# Mutating a minibinder against a bacterial nucleotidyltransferase domain protein

The target is a bacterial protein containing a polymerase beta nucleotidyltransferase domain. Its binding site consists mostly of loops, with acidic and hydrophobic side chains close together.

Target sequence: MNFGLTDMQLDEIIKIISQFDEIESALFFGSRAMNNHKEASDVDIALKGHRVSIDISNKVHSLLEETNLPFFFDVLNYNTLNNEELKYQIDRQGIQFYTNHN

Starting minibinder, 80 residues: MSESEILAEIFIREVAEASEDPEDLEYHIRRFSHILARQEAKGGTDESEVTLPFEDEKYTFTLKDFREIIEELIEILKKR

Here is the predicted structure of the unmutated complex.
């Protein structure tokens, strides 16, 4: 499942996320995770990892926005998330696309 | 028609085809405008180049040409 992304686009996203050892996994959520997205929609990403700080999630967002990819990004730090509806969405419908394990 | 004008026309067509609803086209225009603004804020000039990965292709334009592309997409949006 490419989540409305080409392989080239997904590789750019993974290349950025993989720069951070603190990130143990990353999931798509929102419309792209539920397979009801438009091509012209945000890419919603949740970052998991016990060492993921606000500084790390902000840096990932900045790097993703500095790409020339044809969409905007929303990047969440799962550790600090306190919206219960959004937690439910990520827990039930989130799709992991990256894991930092050898 | 010059090579750069042909490439711009192809890109405009590809973006318009990927943007079935007016909201989709508006989204792409907003994103491309954000990219252009960021390039200019980093000191980009009309002669600087930007490479845009769209669909399975990469398109390289000068910032001058990219601005004109965005203007054309806006004109297309106005007609929808």
């Amino acid at each position: 499942m490419n989540f409305g992304l080409t392989d080239m686009q997904l590789d750019e996203i993974i290349k950025i996320i993989s720069q951070f050892d603190e990130i143990e996994s990353a999931l798509f959520f929102g419309s792209r995770a539920m397979n009801n997205h438009k091509e012209a929609s945000d890419v919603d990403i949740a970052l998991k990892g016990h060492r993921v700080s606000i500084d790390i999630s902000n840096k990932v967002h900045s790097l993703l926005e500095e790409t020339n990819l044809p969409f905007f990004f929303d990047v969440l730090n799962y550790n600090t998330l306190n919206n219960e509806e959004l937690k439910y969405q990520i827990d039930r419908q989130g799709i992991q696309f990256y894991t930092n394990h050898n | 028609m010059s090579e750069s004008e042909i490439l711009a026309e192809i890109f405009i067509r590809e973006v318009a085809e990927a943007s079935e609803d007016p909201e989709d086209l508006e989204y792409h225009i907003r994103r491309f405008s954000h990219i252009l603004a960021r390039q200019e804020a980093k000191g980009g000039t009309d002669e600087s180049e930007v490479t845009l990965p769209f669909e399975d292709e990469k398109y390289t334009f000068t910032l001058k040409d990219f601005r004109e592309i965005i203007e054309e997409l806006i004109e297309i949006l106005k007609k929808r």

The binder's second helix lies across target segments K38–D42 and E65–F72, while its strands and their connecting loop reach target T6 and M8. All structures and binding outcomes here come from computation rather than experiment. Each variant is made from, and compared with, the best design so far, called the template.

## R to H at position 30, R to K at position 38

In the second helix, R30 rests against target F72, while R38 hydrogen-bonds to target N68 and the E65–T67 backbone. The variant underperforms badly in silico and is discarded. H30 only grazes target F72, and the new lysine trades the hydrogen bonds for a salt bridge to target E66. Arginine's reach and multiple donors may matter.

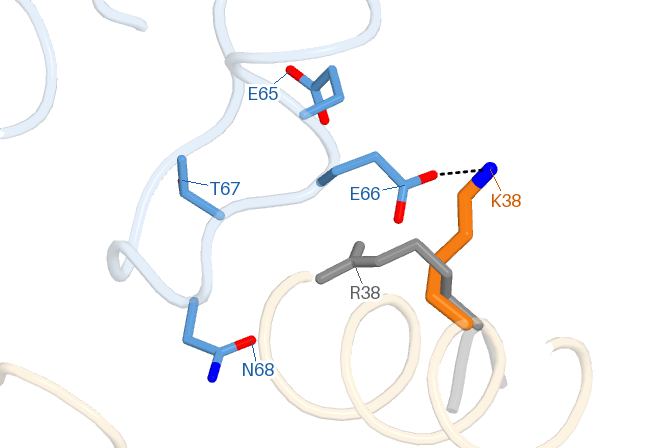
R to K at position 38 beside target E65–N68, with the old side chain gray, the new orange and target residues blue. Each close-up shows one of several predicted models, with close polar atoms joined by dashes; some don't hold up in repeat predictions, and the text doesn't count them.

## H to F at position 28, K to R at position 42

Along the same helix, H28 touches target A40, and K42 has no stable partner. This pair is computed to be favorable and enters the template. F28 spans target A40 and P70, binder F32 also meets that proline, and R42 forms a salt bridge with target E66. Better nonpolar coverage, charge pairing or both could be responsible.

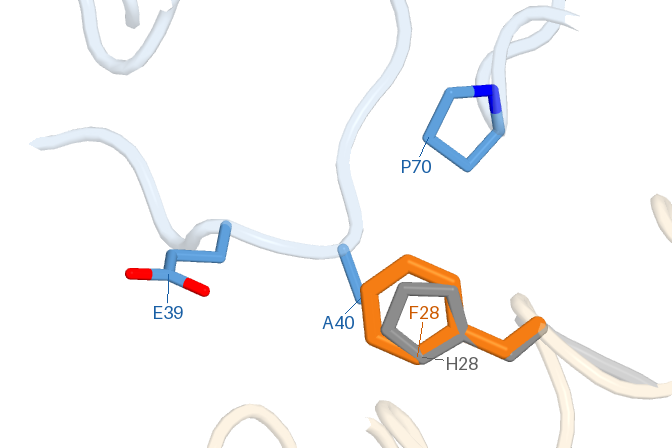
H to F at position 28, with target E39, A40 and P70.

## I to R at position 6, Y to K at position 27

I6, in the first helix, makes no lasting target contact. Y27 lies against target A40–D42, F71 and F72, supported by hydrogen bonds. In silico, the variant outperforms the template and replaces it. R6 stays off the interface, while K27 touches target A40 and forms a salt bridge with D42. Complementing that aspartate may outweigh broad aromatic contact, although neither mutation is tested alone.

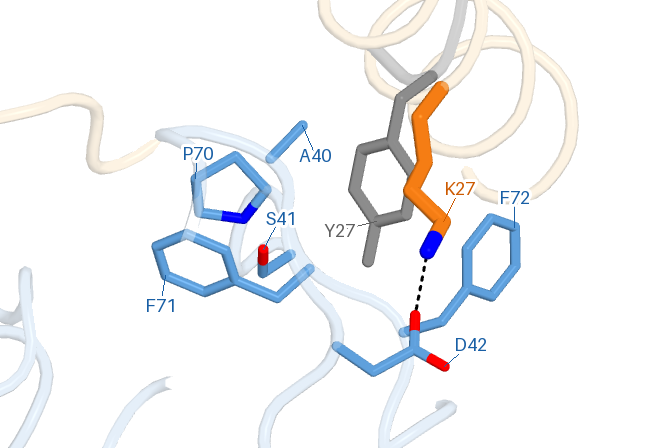
Y to K at position 27, between target A40–D42 and P70–F72.

## D to S at position 24, R to Y at position 30

Early in the second helix, D24 nestles against target K38–A40, hydrogen-bonding to the E39 and A40 backbone. R30 meets target F72. The combination is computed to be strongly unfavorable and is dropped. Both replacements merely brush their partners. Serine probably cannot match the carboxylate's hold on backbone amides.

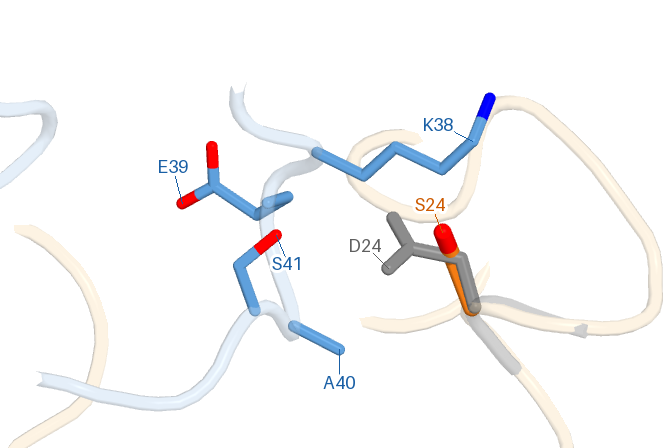
D to S at position 24, beside target K38–S41.

## E to Q at position 55, E to K at position 57

Loop residue E55 hydrogen-bonds through its backbone to target T6, and strand residue E57 skims target M8. The variant is computed to be roughly neutral, so the template stands. Both contacts persist, plausibly because neither depends on side-chain charge.

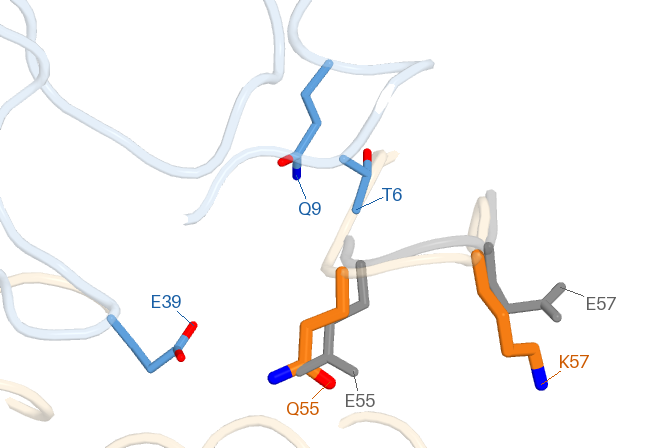
E to Q at position 55 and E to K at position 57, with target T6, Q9 and E39.

## D to E at position 24, L to W at position 52

D24 holds the target E39–A40 backbone, while L52, in the first strand, scarcely reaches target N68. Underperforming by a wide margin in silico, the variant is rejected. W52 gains contact with target N68, but E24 touches only target K38, and the binder loop loses target T6. An extra methylene may misplace the carboxylate, or tryptophan may shift the strand.

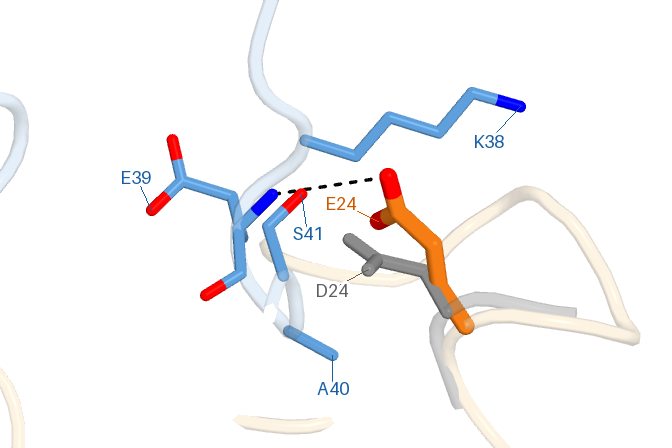
D to E at position 24, beside target K38–S41.

## I to K at position 35, E to A at position 55

Helical I35 leans on target N68, and the E55 backbone bonds to target T6. These mutations are computed to be highly unfavorable, and neither is kept. No reliable bound arrangement emerges, so contacts cannot explain the result.

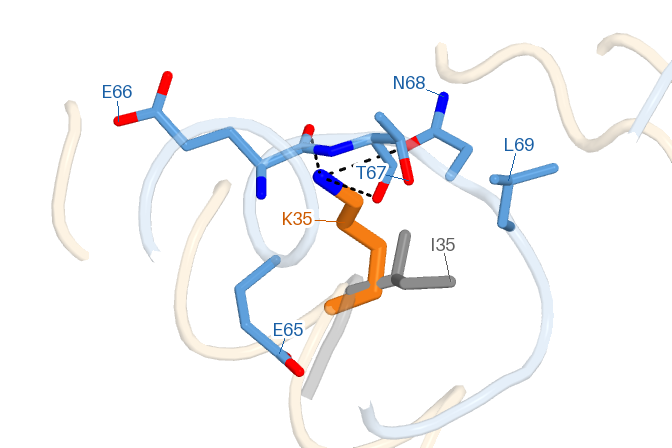
I to K at position 35, with target E65–L69.

## R to L at position 30, F to T at position 54

R30 adjoins target F72, and strand residue F54 covers target P70. The template stays, as the variant greatly underperforms in silico. L30 retains its partner, but target P70 loses contact with both position 54 and binder F28. Uncovering this nonpolar ring is a likely cost.

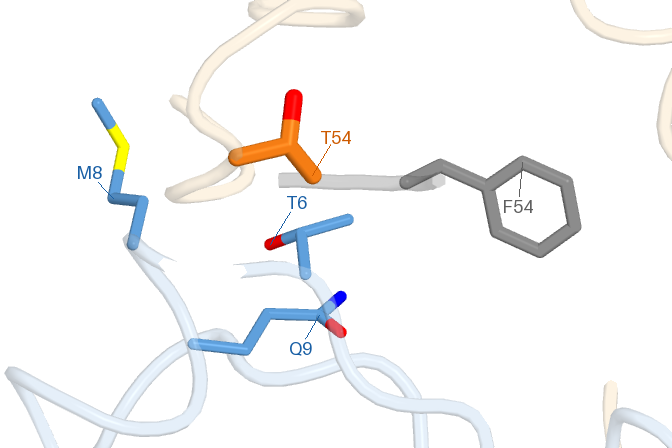
F to T at position 54 near target T6, M8 and Q9, with the old binder superimposed on the new pose.

## D to E at position 21, K to W at position 27

Loop residue D21 forms a salt bridge with target K38, as K27 does with target D42. Computed to be very unfavorable, the pair is set aside. E21 disengages. W27 makes broad contact and hydrogen-bonds to target D42, but binder D24 loses its bonds to the target backbone. Added bulk apparently cannot compensate for the disturbed polar contacts.

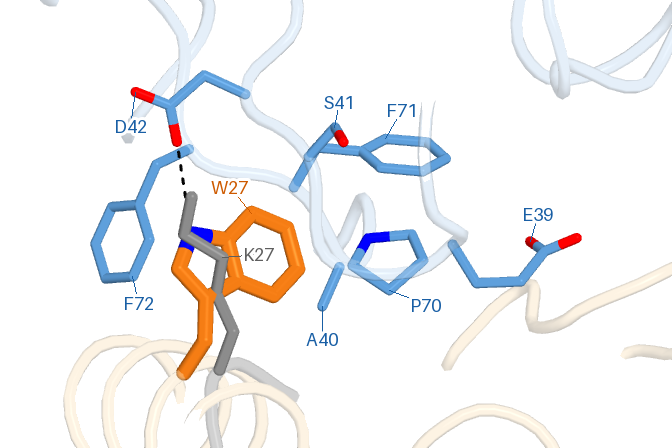
K to W at position 27, between target E39–D42 and P70–F72.

## I to N at position 35, P to A at position 53

I35 touches target N68. Strand residue P53 fits among target M8, N68 and L69, with a backbone hydrogen bond to Q9. The variant underperforms severely in silico and is abandoned. N35 hydrogen-bonds to target N68, but A53 makes only glancing contacts, suggesting that alanine underfills the proline's space.

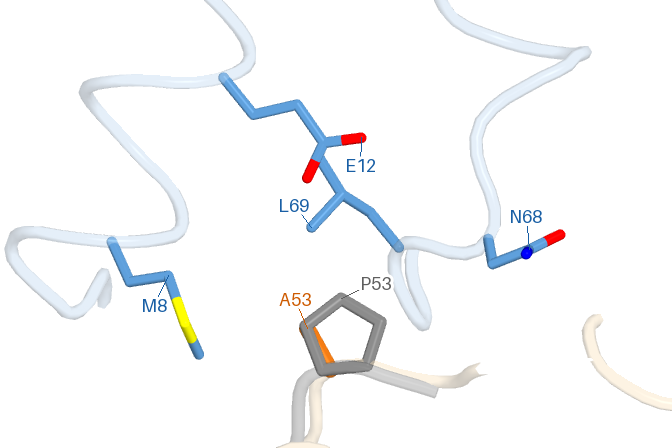
P to A at position 53, with target M8, E12, N68 and L69.

## R to I at position 38, E to R at position 57

In this template, R38 forms a salt bridge with target E66, while E57 hardly meets target M8. The mutations are computed to be strongly unfavorable and are dropped. The complex cannot be modelled with confidence, so blaming the lost charge pair remains conjecture.

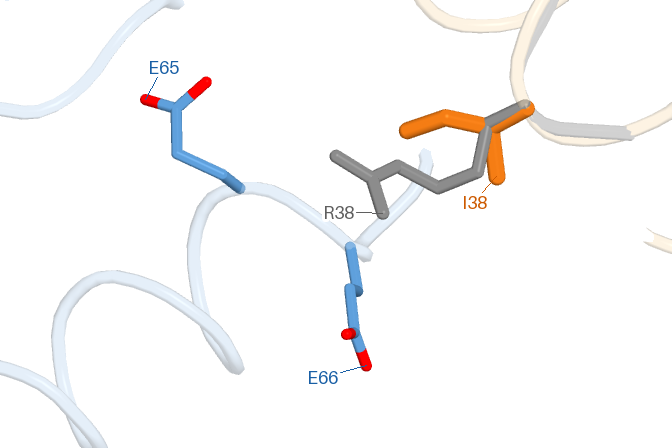
R to I at position 38 near target E65 and E66, with the variant superimposed on the template's pose.

## F to L at position 28, F to Y at position 32

Both phenylalanines contact target P70, and F28 also reaches target E39 and A40. In silico the variant underperforms heavily, leaving the template unchanged. Y32 keeps its contact, but L28 only skims the surface, and binder P53 loses target M8 and Q9. Leucine may be too small here, though the added hydroxyl could also contribute.

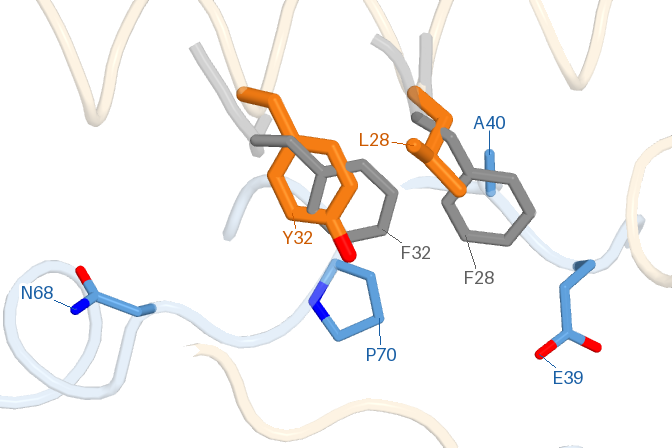
F to L at position 28 and F to Y at position 32, with target E39, A40, N68 and P70.

## E to S at position 20, H to M at position 34

Loop residue E20 lacks a steady partner, and helical H34 sits against target F72. The pair is computed to be unfavorable and is not retained. S20 remains unengaged, and M34 still meets target F72. Small contact shifts elsewhere offer no clear explanation.

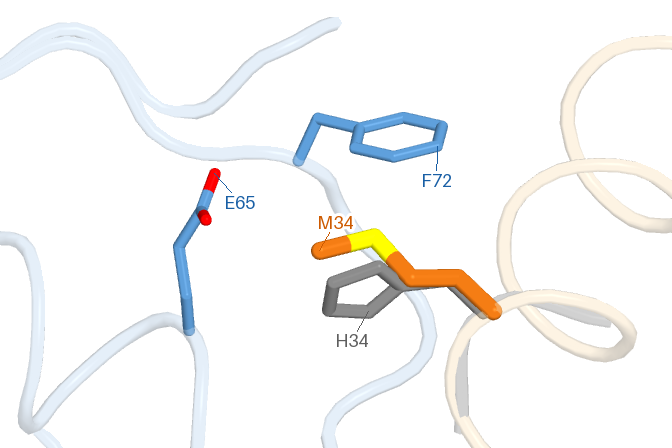
H to M at position 34, with target E65 and F72.

## D to K at position 24, D to T at position 56

D24 bonds to the target E39–A40 backbone, and loop residue D56 touches target T6. This variant underperforms in silico and is discarded. K24 disengages, T56 makes only faint contact, and binder D21 loses its salt bridge to target K38. Lysine cannot accept hydrogen bonds as aspartate does, and may repel that target lysine.

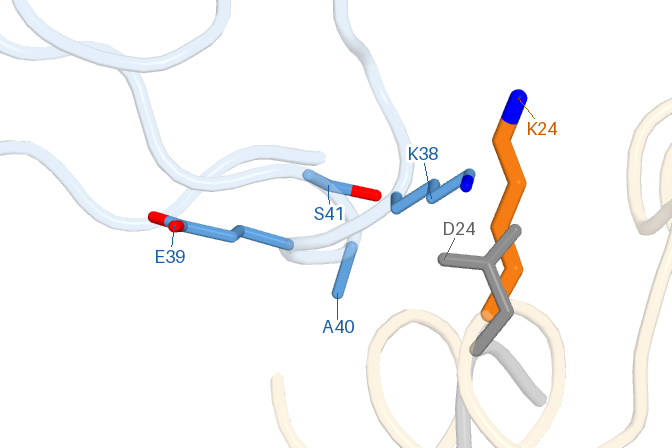
D to K at position 24, beside target K38–S41.

## E to K at position 23, F to A at position 28

Helical E23 pairs with target K38, while F28 spans target E39, A40 and P70. The result is computed to be highly unfavorable, so the template holds. K23 loses the salt bridge, A28 just brushes target A40, and binder D24 releases the target backbone. Charge reversal and ring removal may both loosen the hold on this loop.

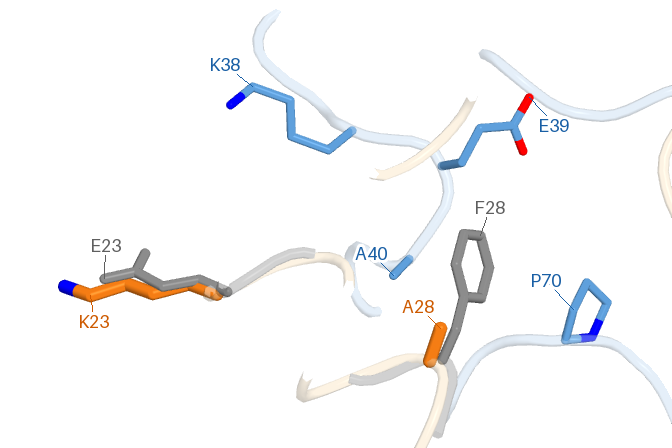
F to A at position 28 and E to K at position 23, with target K38–A40 and P70.

## K to H at position 27, K to E at position 58

K27 pairs with target D42, and K58, in the second strand, lies along target M8. The variant underperforms sharply in silico and is rejected. H27 offers a hydrogen bond in place of the salt bridge. E58 keeps its partner, but nearby backbone bonds to target T6 and Q9 disappear. Removing positive charge probably suits this acidic site poorly.

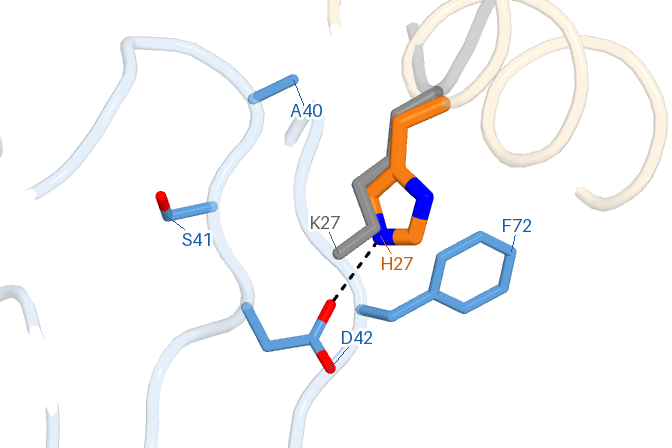
K to H at position 27, with target A40–D42 and F72.

## A to P at position 18, D to Y at position 56

Both positions lie in loops: A18 grazes target E39, and D56 contacts target T6. The variant outperforms the template in silico, and both mutations are kept. P18 settles against target E39, while Y56 reaches target M1 as well as T6. Either may help by extending the interface's edge, and proline might also stiffen its loop.

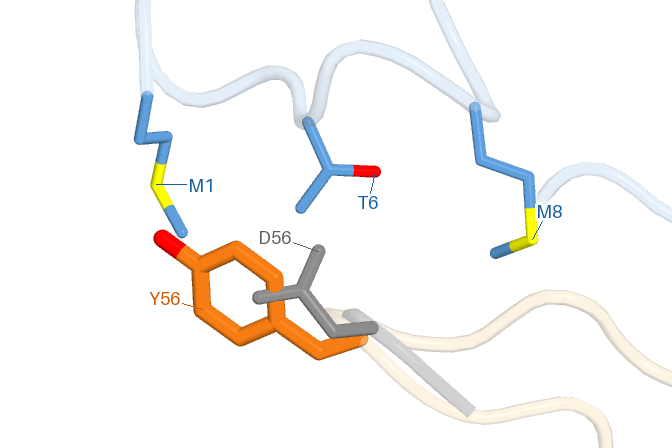
D to Y at position 56, with target M1, T6 and M8.

## The resulting design and the target's preferences

The last variant is the best overall and greatly outperforms the starting design in silico. It carries the new residues R6, P18, K27, F28, R42 and Y56.

Final sequence: MSESERLAEIFIREVAEPSEDPEDLEKFIRRFSHILARQEARGGTDESEVTLPFEYEKYTFTLKDFREIIEELIEILKKR

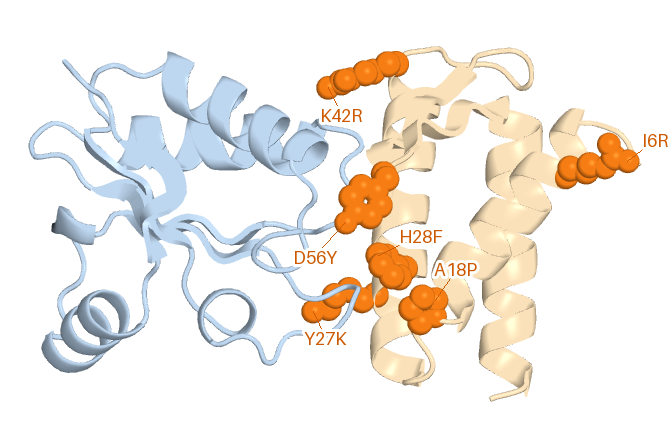
The final complex, with the target pale blue, the binder pale orange and mutated side chains as orange spheres.

Because every variant pairs two mutations, preferences at single positions are inferences. The predictions favor a helix that presents positive side chains to the target's acids: K27 to target D42, and R38 and R42 to target E66. Binder R31, never mutated, pairs with target E65 and hydrogen-bonds to the neighboring backbone. Near target K38, they favor acidic binder residues at 21, 23 and 24, particularly a short aspartate at 24 to engage the backbone.

For nonpolar contact, the predictions favor F28, F32 and F54 around target P70, I35 against target N68, and P53 beside target M8 and L69. Binder R30 and H34 flank target F72, while binder P18 and Y56 extend the rim. The models argue against shrinking the central hydrophobic side chains, replacing the aspartate at 24, or trading the charge at 27 for a ring, even one that touches more of the target.